Substitutions in a minibinder against the dethiobiotin synthetase BioD

The target was the ATP-dependent dethiobiotin synthetase BioD of Aeromonas salmonicida: MVKSFFITGTDTDVGKTLVARTLLLEFVAHGIQCAGYKPISAGCARTPDGLRNLDAVLLQEAANLSLPYDMVNPYAFEPPIAPHIAASEARDAITLKGLSDGLRQIEQAGAELVVVEGAGGWFLPLDRKHLLSDWVKQENIPVIMVVGAKLGCLNHALLTFAAIRNDNLPVAGWVMNRLYGSMSHYQENLDTLRGLLPAPFLGEIPFVNNPLEADLRGRLDISPLL

The starting design was a helical minibinder of 80 residues: MNKEEVVKELEEEAKEIAKYMGYDPEIVLKILDEIVEMIIERGFSYSGVEEIVNKYVGGDKSHLQVNFRILKKKILKLLQ

The site on BioD comprised a loop running from Gly43 through Asp49 to Arg52, a helical stretch bearing Leu54, Val57, Leu58 and Glu61, and a loop bearing Asn210, Leu212 and Glu213. All structures and binding effects described here were computed, not measured. Each mutant was made from the current lead, initially the starting design, and compared with it.

In comparison to the starting design, the binder carrying S47R, N67M and K73D showed a predicted loss of affinity. The substitutions added a long cation to helix 3, and removed an amide and reversed a charge on helix 4. Neither design could be placed reliably on BioD, so no contact could be blamed.

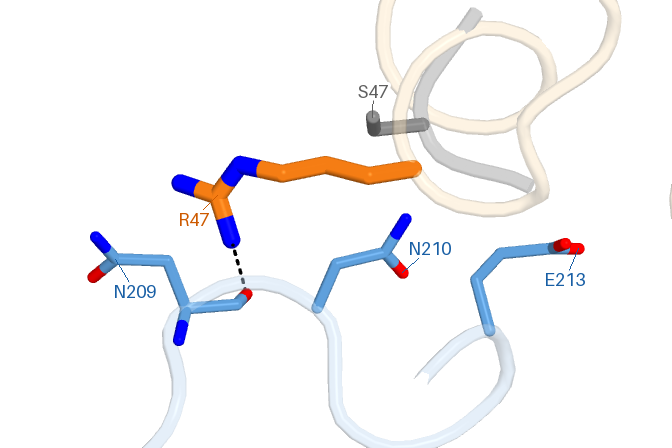
S47R near target Asn209, Asn210 and Glu213, with the old side chain in gray, the new one in orange and target residues in blue. Each close-up shows one of several predicted models, with close polar atoms joined by dashes; the discussion ignores those that don't recur across predictions.

S47H was predicted to leave binding about the same. An imidazole ring replaced a small hydroxyl side chain on helix 3, and the binder's position remained uncertain. The result therefore said little about how much room this residue would have in a settled interface.

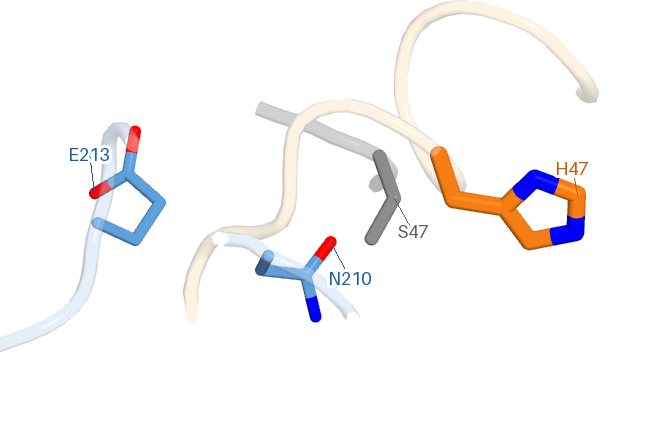
S47H with target Asn210 and Glu213.

Benchmarked against the starting design, the Y20Q, N67S and I70L mutant ranked lower for predicted binding. It lost an aromatic ring on helix 1, while helix 4 received a shorter polar residue and a differently branched hydrophobic one. Without a dependable model of the complex, the loss had no structural explanation.

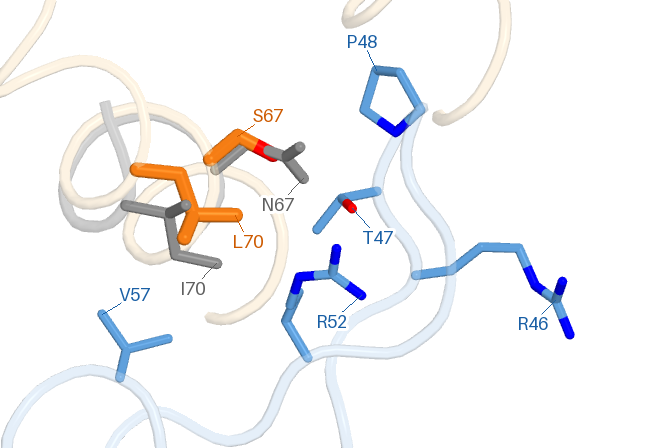
I70L and N67S with target Arg46, Thr47, Pro48, Arg52 and Val57.

The binder carrying Y20Q, Y46R and H63M showed lower computed affinity than the starting design. Rings on helices 1, 3 and 4 all gave way to flexible side chains. This may have removed useful packing surface, but the docking was unresolved and the effects could not be separated.

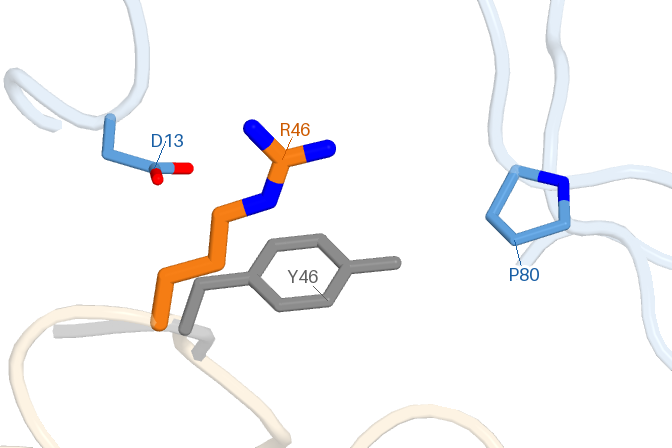
Y46R with target Asp13 and Pro80, the old binder laid onto the new pose.

Y20D made no appreciable difference to predicted binding. Exchanging a large aromatic residue on helix 1 for a short acid was chemically drastic, so the result suggested that this poorly localized binder drew little benefit from its Tyr20.

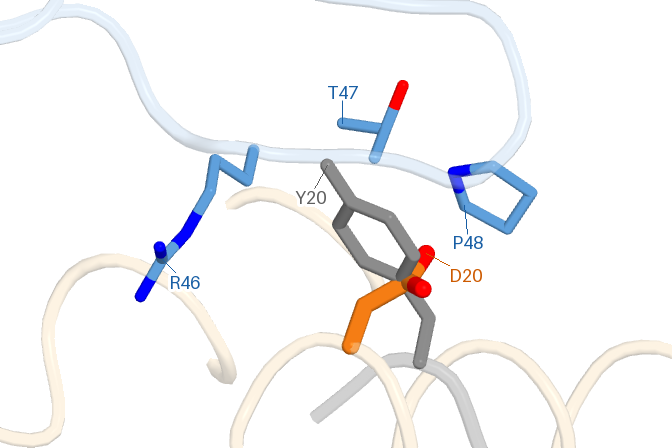
Y20D with target Arg46, Thr47 and Pro48.

Set against the starting design, the I17L, S45Y and S47R mutant ranked lower for predicted binding. It altered branching on helix 1 and enlarged serines in helix 3 and the preceding loop, again without a trustworthy placement. Both mutants containing S47R had fared worse, although neither isolated it.

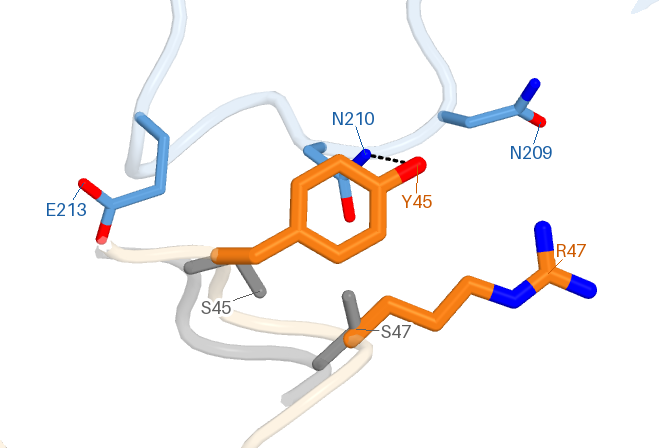
S47R and S45Y with target Asn209, Asn210 and Glu213.

In comparison to the starting design, the binder carrying E13D showed a slight gain in predicted affinity. The substitution kept the negative charge on helix 1 but shortened the side chain by one methylene group. The complex could now be modelled with confidence, and binder Asp13 grazed target Pro48. A shorter acid may have been easier to accommodate beside that loop, though so marginal a contact hardly explained the gain. This mutant became the current lead.

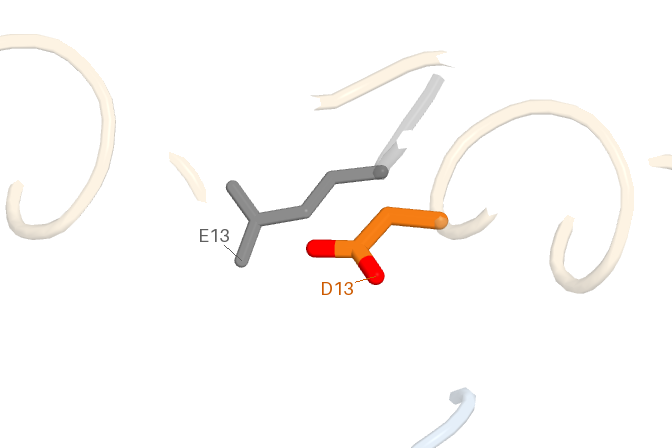
E13D, with no target residue close enough to be drawn.

K74Q was predicted to make the binder hold its target less well. In the current lead, Lys74 on helix 4 lay just within reach of target Asp49; with glutamine, the binder no longer had a well-defined position. Opposite charges attract even without close contact, so the neutral amide may have forfeited a useful electrostatic interaction.

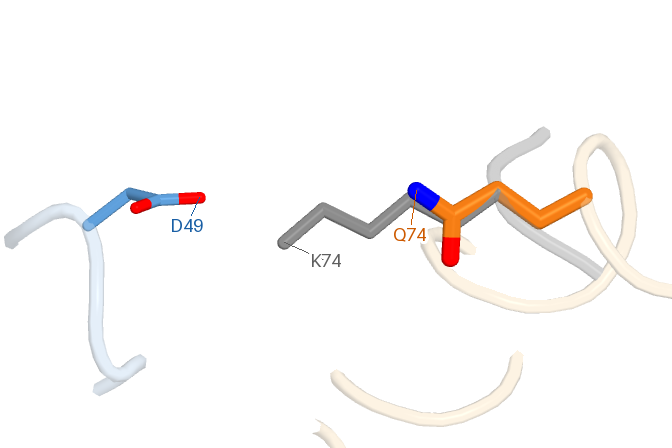
K74Q with target Asp49.

Benchmarked against the current lead, the E16L, Y46N and N67Q mutant ranked lower for computed binding. Before substitution, binder Glu16 rested on target Pro48. Binder Tyr46 hydrogen-bonded to target Glu61 and met target Glu213 through packing and a backbone hydrogen bond, while binder Asn67 bonded to the backbone of target Arg46 and lay against Thr47. The mutant could not be docked reliably, and with several parts of the interface altered, no single substitution could be held responsible.

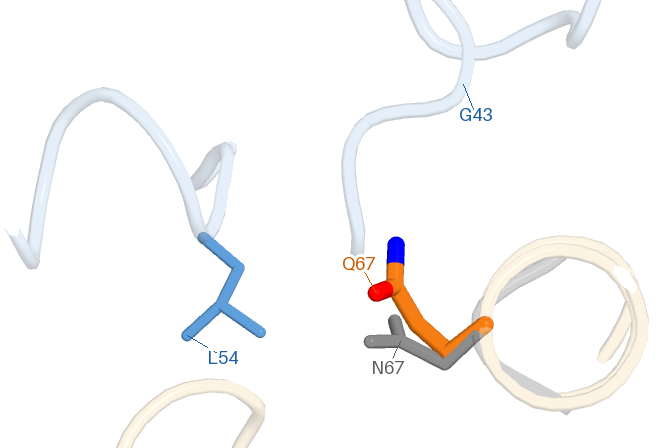
N67Q with target Gly43 and Leu54, the old binder laid onto the new pose.

Relative to the current lead, the binder carrying K74N showed a predicted loss of affinity. The lysine that skimmed target Asp49 was again replaced by a neutral amide, and the placement again became uncertain. Agreement between amides of different length supported the inference that the charge or reach of lysine mattered.

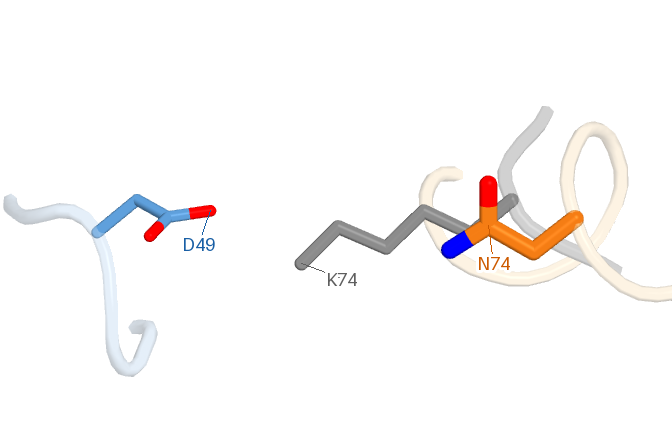
K74N with target Asp49.

N67Y made the binder bind worse in the calculations. Binder Asn67 had hydrogen-bonded to the main chain of target Arg46 while touching Thr47, whereas the tyrosine mutant had no reliable orientation. A bond to the main chain demands a particular distance and angle, which a bulky phenol probably could not reproduce.

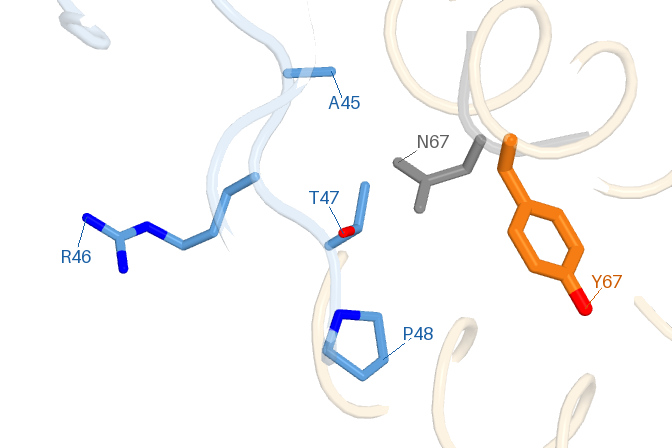
N67Y with target Ala45, Arg46, Thr47 and Pro48.

The S45I mutant ranked about equally with the current lead for predicted binding. Binder Ser45, in the loop before helix 3, had only brushed target Glu213, an acid with little to offer a hydrocarbon side chain. The mutant's own contacts could not be assigned with confidence, and serine was retained.

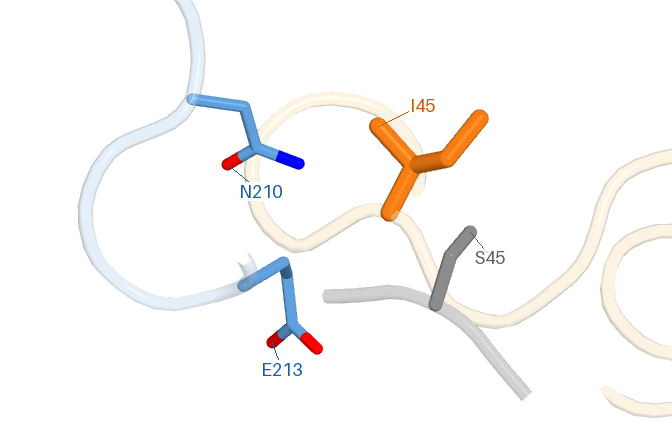
S45I with target Asn210 and Glu213.

In comparison to the current lead, the binder carrying E16L, I35V and I70V showed a large gain in predicted affinity. On helix 1, Leu16 lay against target Pro48 as glutamate had, and binder Asp13 now settled against the same proline. Position 35 on helix 2 had no persistent target contact before or after. On helix 4, Val70 kept the contact with target Arg52 but gave up that with Val57. Elsewhere, binder Tyr46 lost its hydrogen bond to target Glu61.

Leucine plausibly suited the nonpolar proline ring better than a carboxylate did, and the smaller valine may have let the binder seat differently. No mutant isolated either effect, and E16L had earlier appeared in a losing combination. All three substitutions joined E13D in the current lead.

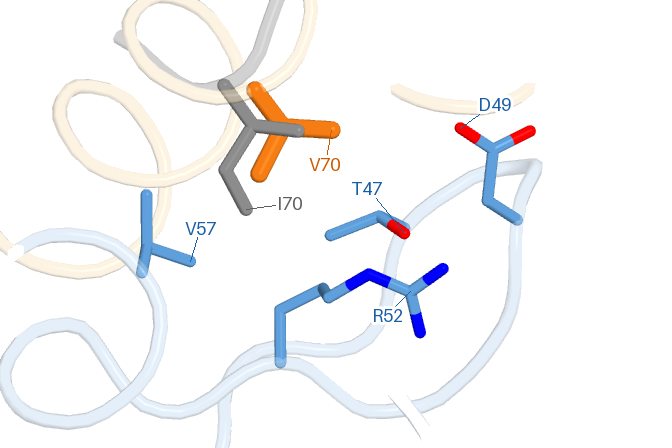
I70V with target Thr47, Asp49, Arg52 and Val57.

Together, Y20A, R69N and V70E were predicted to make binding far worse. Binder Tyr20 had covered target Arg46 and Thr47, binder Arg69 had formed a salt bridge with target Glu61, and binder Val70 had leaned on target Arg52. The mutant lacked a credible placement. Lost packing surface or the shift toward negative charge could have contributed, and any attraction between the new glutamate and target Arg52 evidently did not compensate.

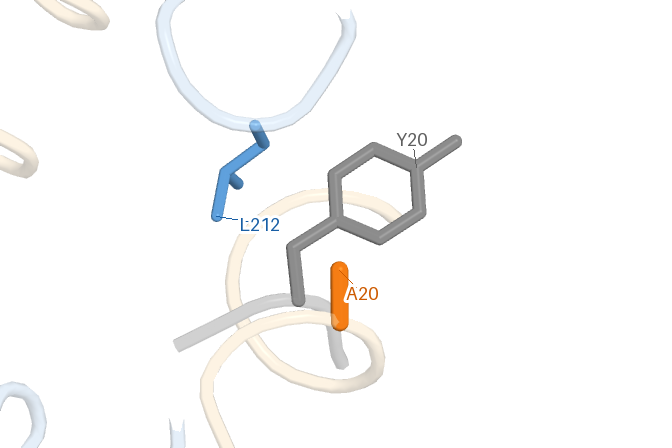
Y20A with target Leu212, the old binder laid onto the new pose.

Benchmarked against the current lead, the R69V mutant ranked far higher for predicted binding. The salt bridge from helix 4 to target Glu61 disappeared, and valine made only light contact with target Leu54 and Val57. Binder Tyr46, however, now nestled against target Leu58 and regained its hydrogen bond to Glu61. Arginine may have competed with the tyrosine for that acid or crowded the hydrophobic patch beside it, so that the salt bridge was worth less than the contacts it displaced. R69V was carried forward.

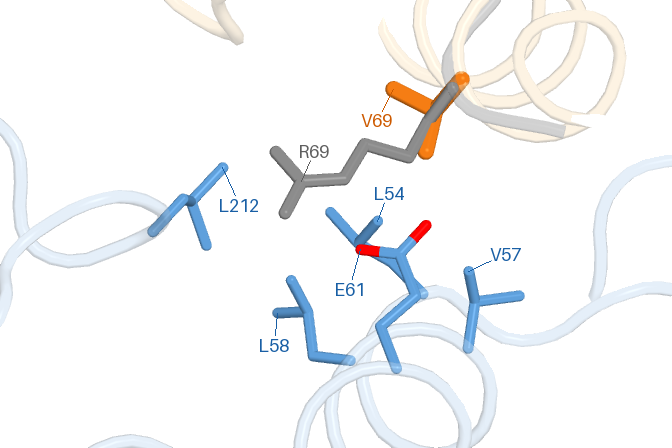
R69V with target Leu54, Val57, Leu58, Glu61 and Leu212.

Compared with the current lead, the binder carrying Y20H showed essentially no change in predicted affinity. Binder Tyr20 had spanned target Arg46, Thr47 and Pro48, and the smaller histidine ring reached only Arg46 and Thr47. The proline contact from this position thus seemed dispensable. The lead kept its tyrosine.

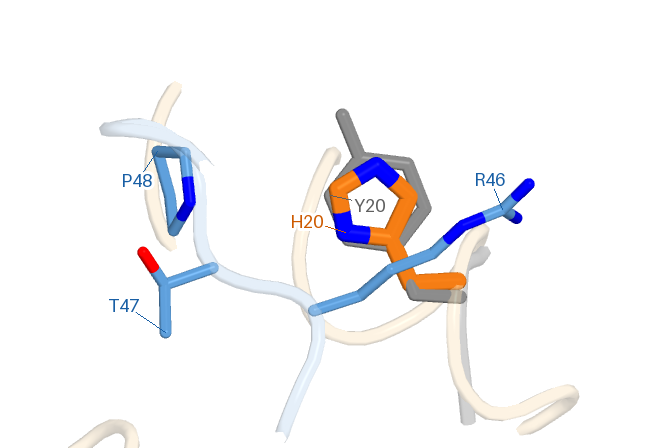
Y20H with target Arg46, Thr47 and Pro48.

Y23L was predicted to make the binder bind slightly better. The residue sat in the loop after helix 1, where neither tyrosine nor leucine made lasting contact with BioD. The contacts therefore did not explain the gain, although an indirect effect on the binder's own packing was possible. Y23L was incorporated into the current lead.

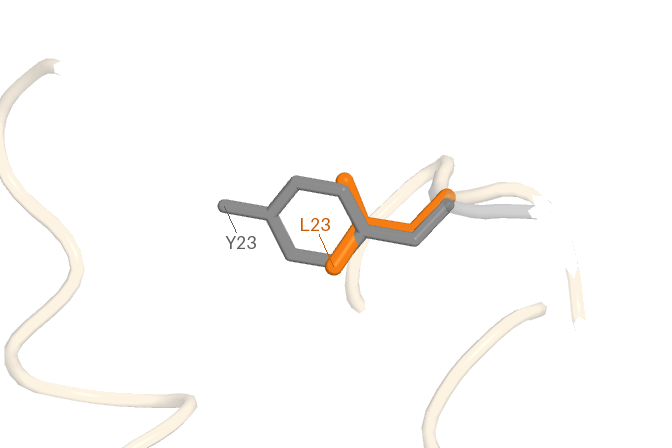
Y23L, with no target residue near enough to be shown.

Set against the current lead, the Y20T, Y46W and N67I mutant ranked far lower for predicted binding. Binder Thr20 reached only target Arg46. Binder Trp46 kept the packing with target Leu58, Leu212 and Glu213 and added Leu54, but lost the hydrogen bonds to Glu61 and Glu213. Binder Ile67 touched target Arg46 and Thr47, yet its side chain could not bond to their backbone. Elsewhere, binder His63 gained contact with target Cys44, and binder Asp13 no longer rested on target Pro48. The added packing apparently could not make up for the lost hydrogen bonds, although each substitution's share was unknown.

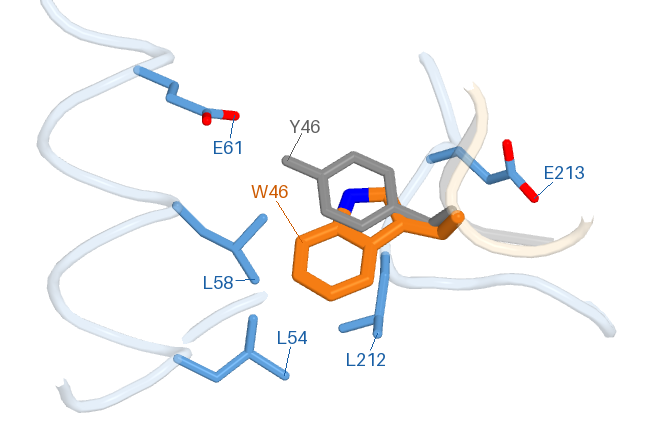
Y46W with target Leu54, Leu58, Glu61, Leu212 and Glu213.

In comparison to the current lead, the binder carrying Y20N showed about the same predicted affinity. Asparagine kept the contact with target Arg46 and lost those with Thr47 and Pro48. Meanwhile, binder Val66 met target Leu54 and binder Lys73 hydrogen-bonded to target Gln60, perhaps in compensation. Since every single substitution at position 20 had been roughly neutral, the losses in combined mutants more likely involved the accompanying changes. Y20N was not retained.

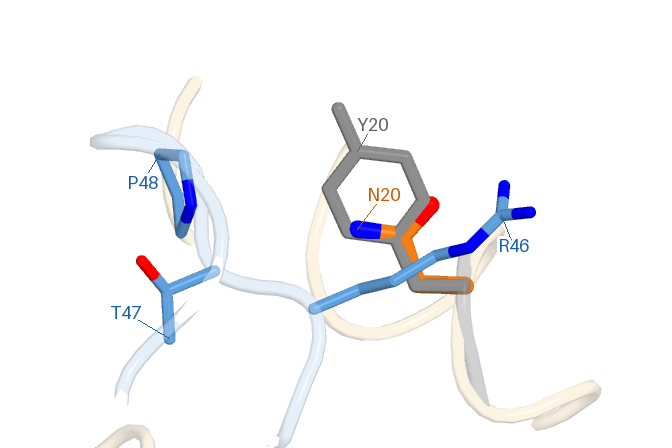
Y20N with target Arg46, Thr47 and Pro48.

The best design of the series carried E13D, E16L, Y23L, I35V, R69V and I70V. It ranked far above the starting design for predicted binding, and its interface was modelled with confidence.

Its sequence was: MNKEEVVKELEEDAKLIAKYMGLDPEIVLKILDEVVEMIIERGFSYSGVEEIVNKYVGGDKSHLQVNFVVLKKKILKLLQ

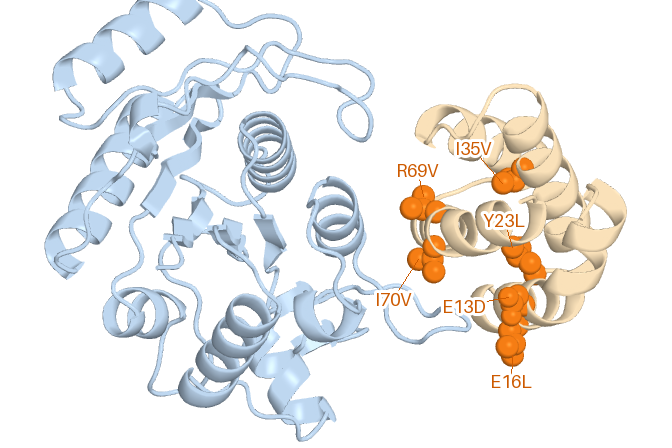
The whole final complex, with the target in pale blue, the binder in pale orange and the side chains that differ from the start as orange spheres.

Taken together, the predictions favored a binder that combined compact packing with well-placed hydrogen bonds. On helix 1, Asp13, Leu16 and Ile17 gathered around target Pro48, with a short acid slightly preferred at position 13 and leucine at 16 supported only in combination. Binder Tyr20 covered the same loop but tolerated smaller polar replacements. On helix 3, Tyr46 supplied both a ring for target Leu58 and Leu212 and a hydroxyl for Glu61, and it joined binder Ser47 in hydrogen bonding to target Glu213. Every mutant lacking this tyrosine ranked lower, though each carried other substitutions.

On helix 4, the predictions favored the short amide of Asn67 against the backbone of target Arg46, and a small nonpolar residue at position 69 facing target Leu54 and Val57. Around them, binder His63 bonded to the backbone of target Gly43 and, with binder Val66, touched target Ala45; binder Val70 lay against target Arg52; and binder Lys72 formed a salt bridge with target Glu61. Away from the interface, leucine was slightly preferred at binder position 23. The changes to avoid in the binder, by these predictions, were a bulky or nonpolar replacement for Asn67, a neutral amide in place of Lys74, arginine at position 69 despite its salt bridge, and probably any trade of the hydrogen bonds of Tyr46 for more hydrophobic surface.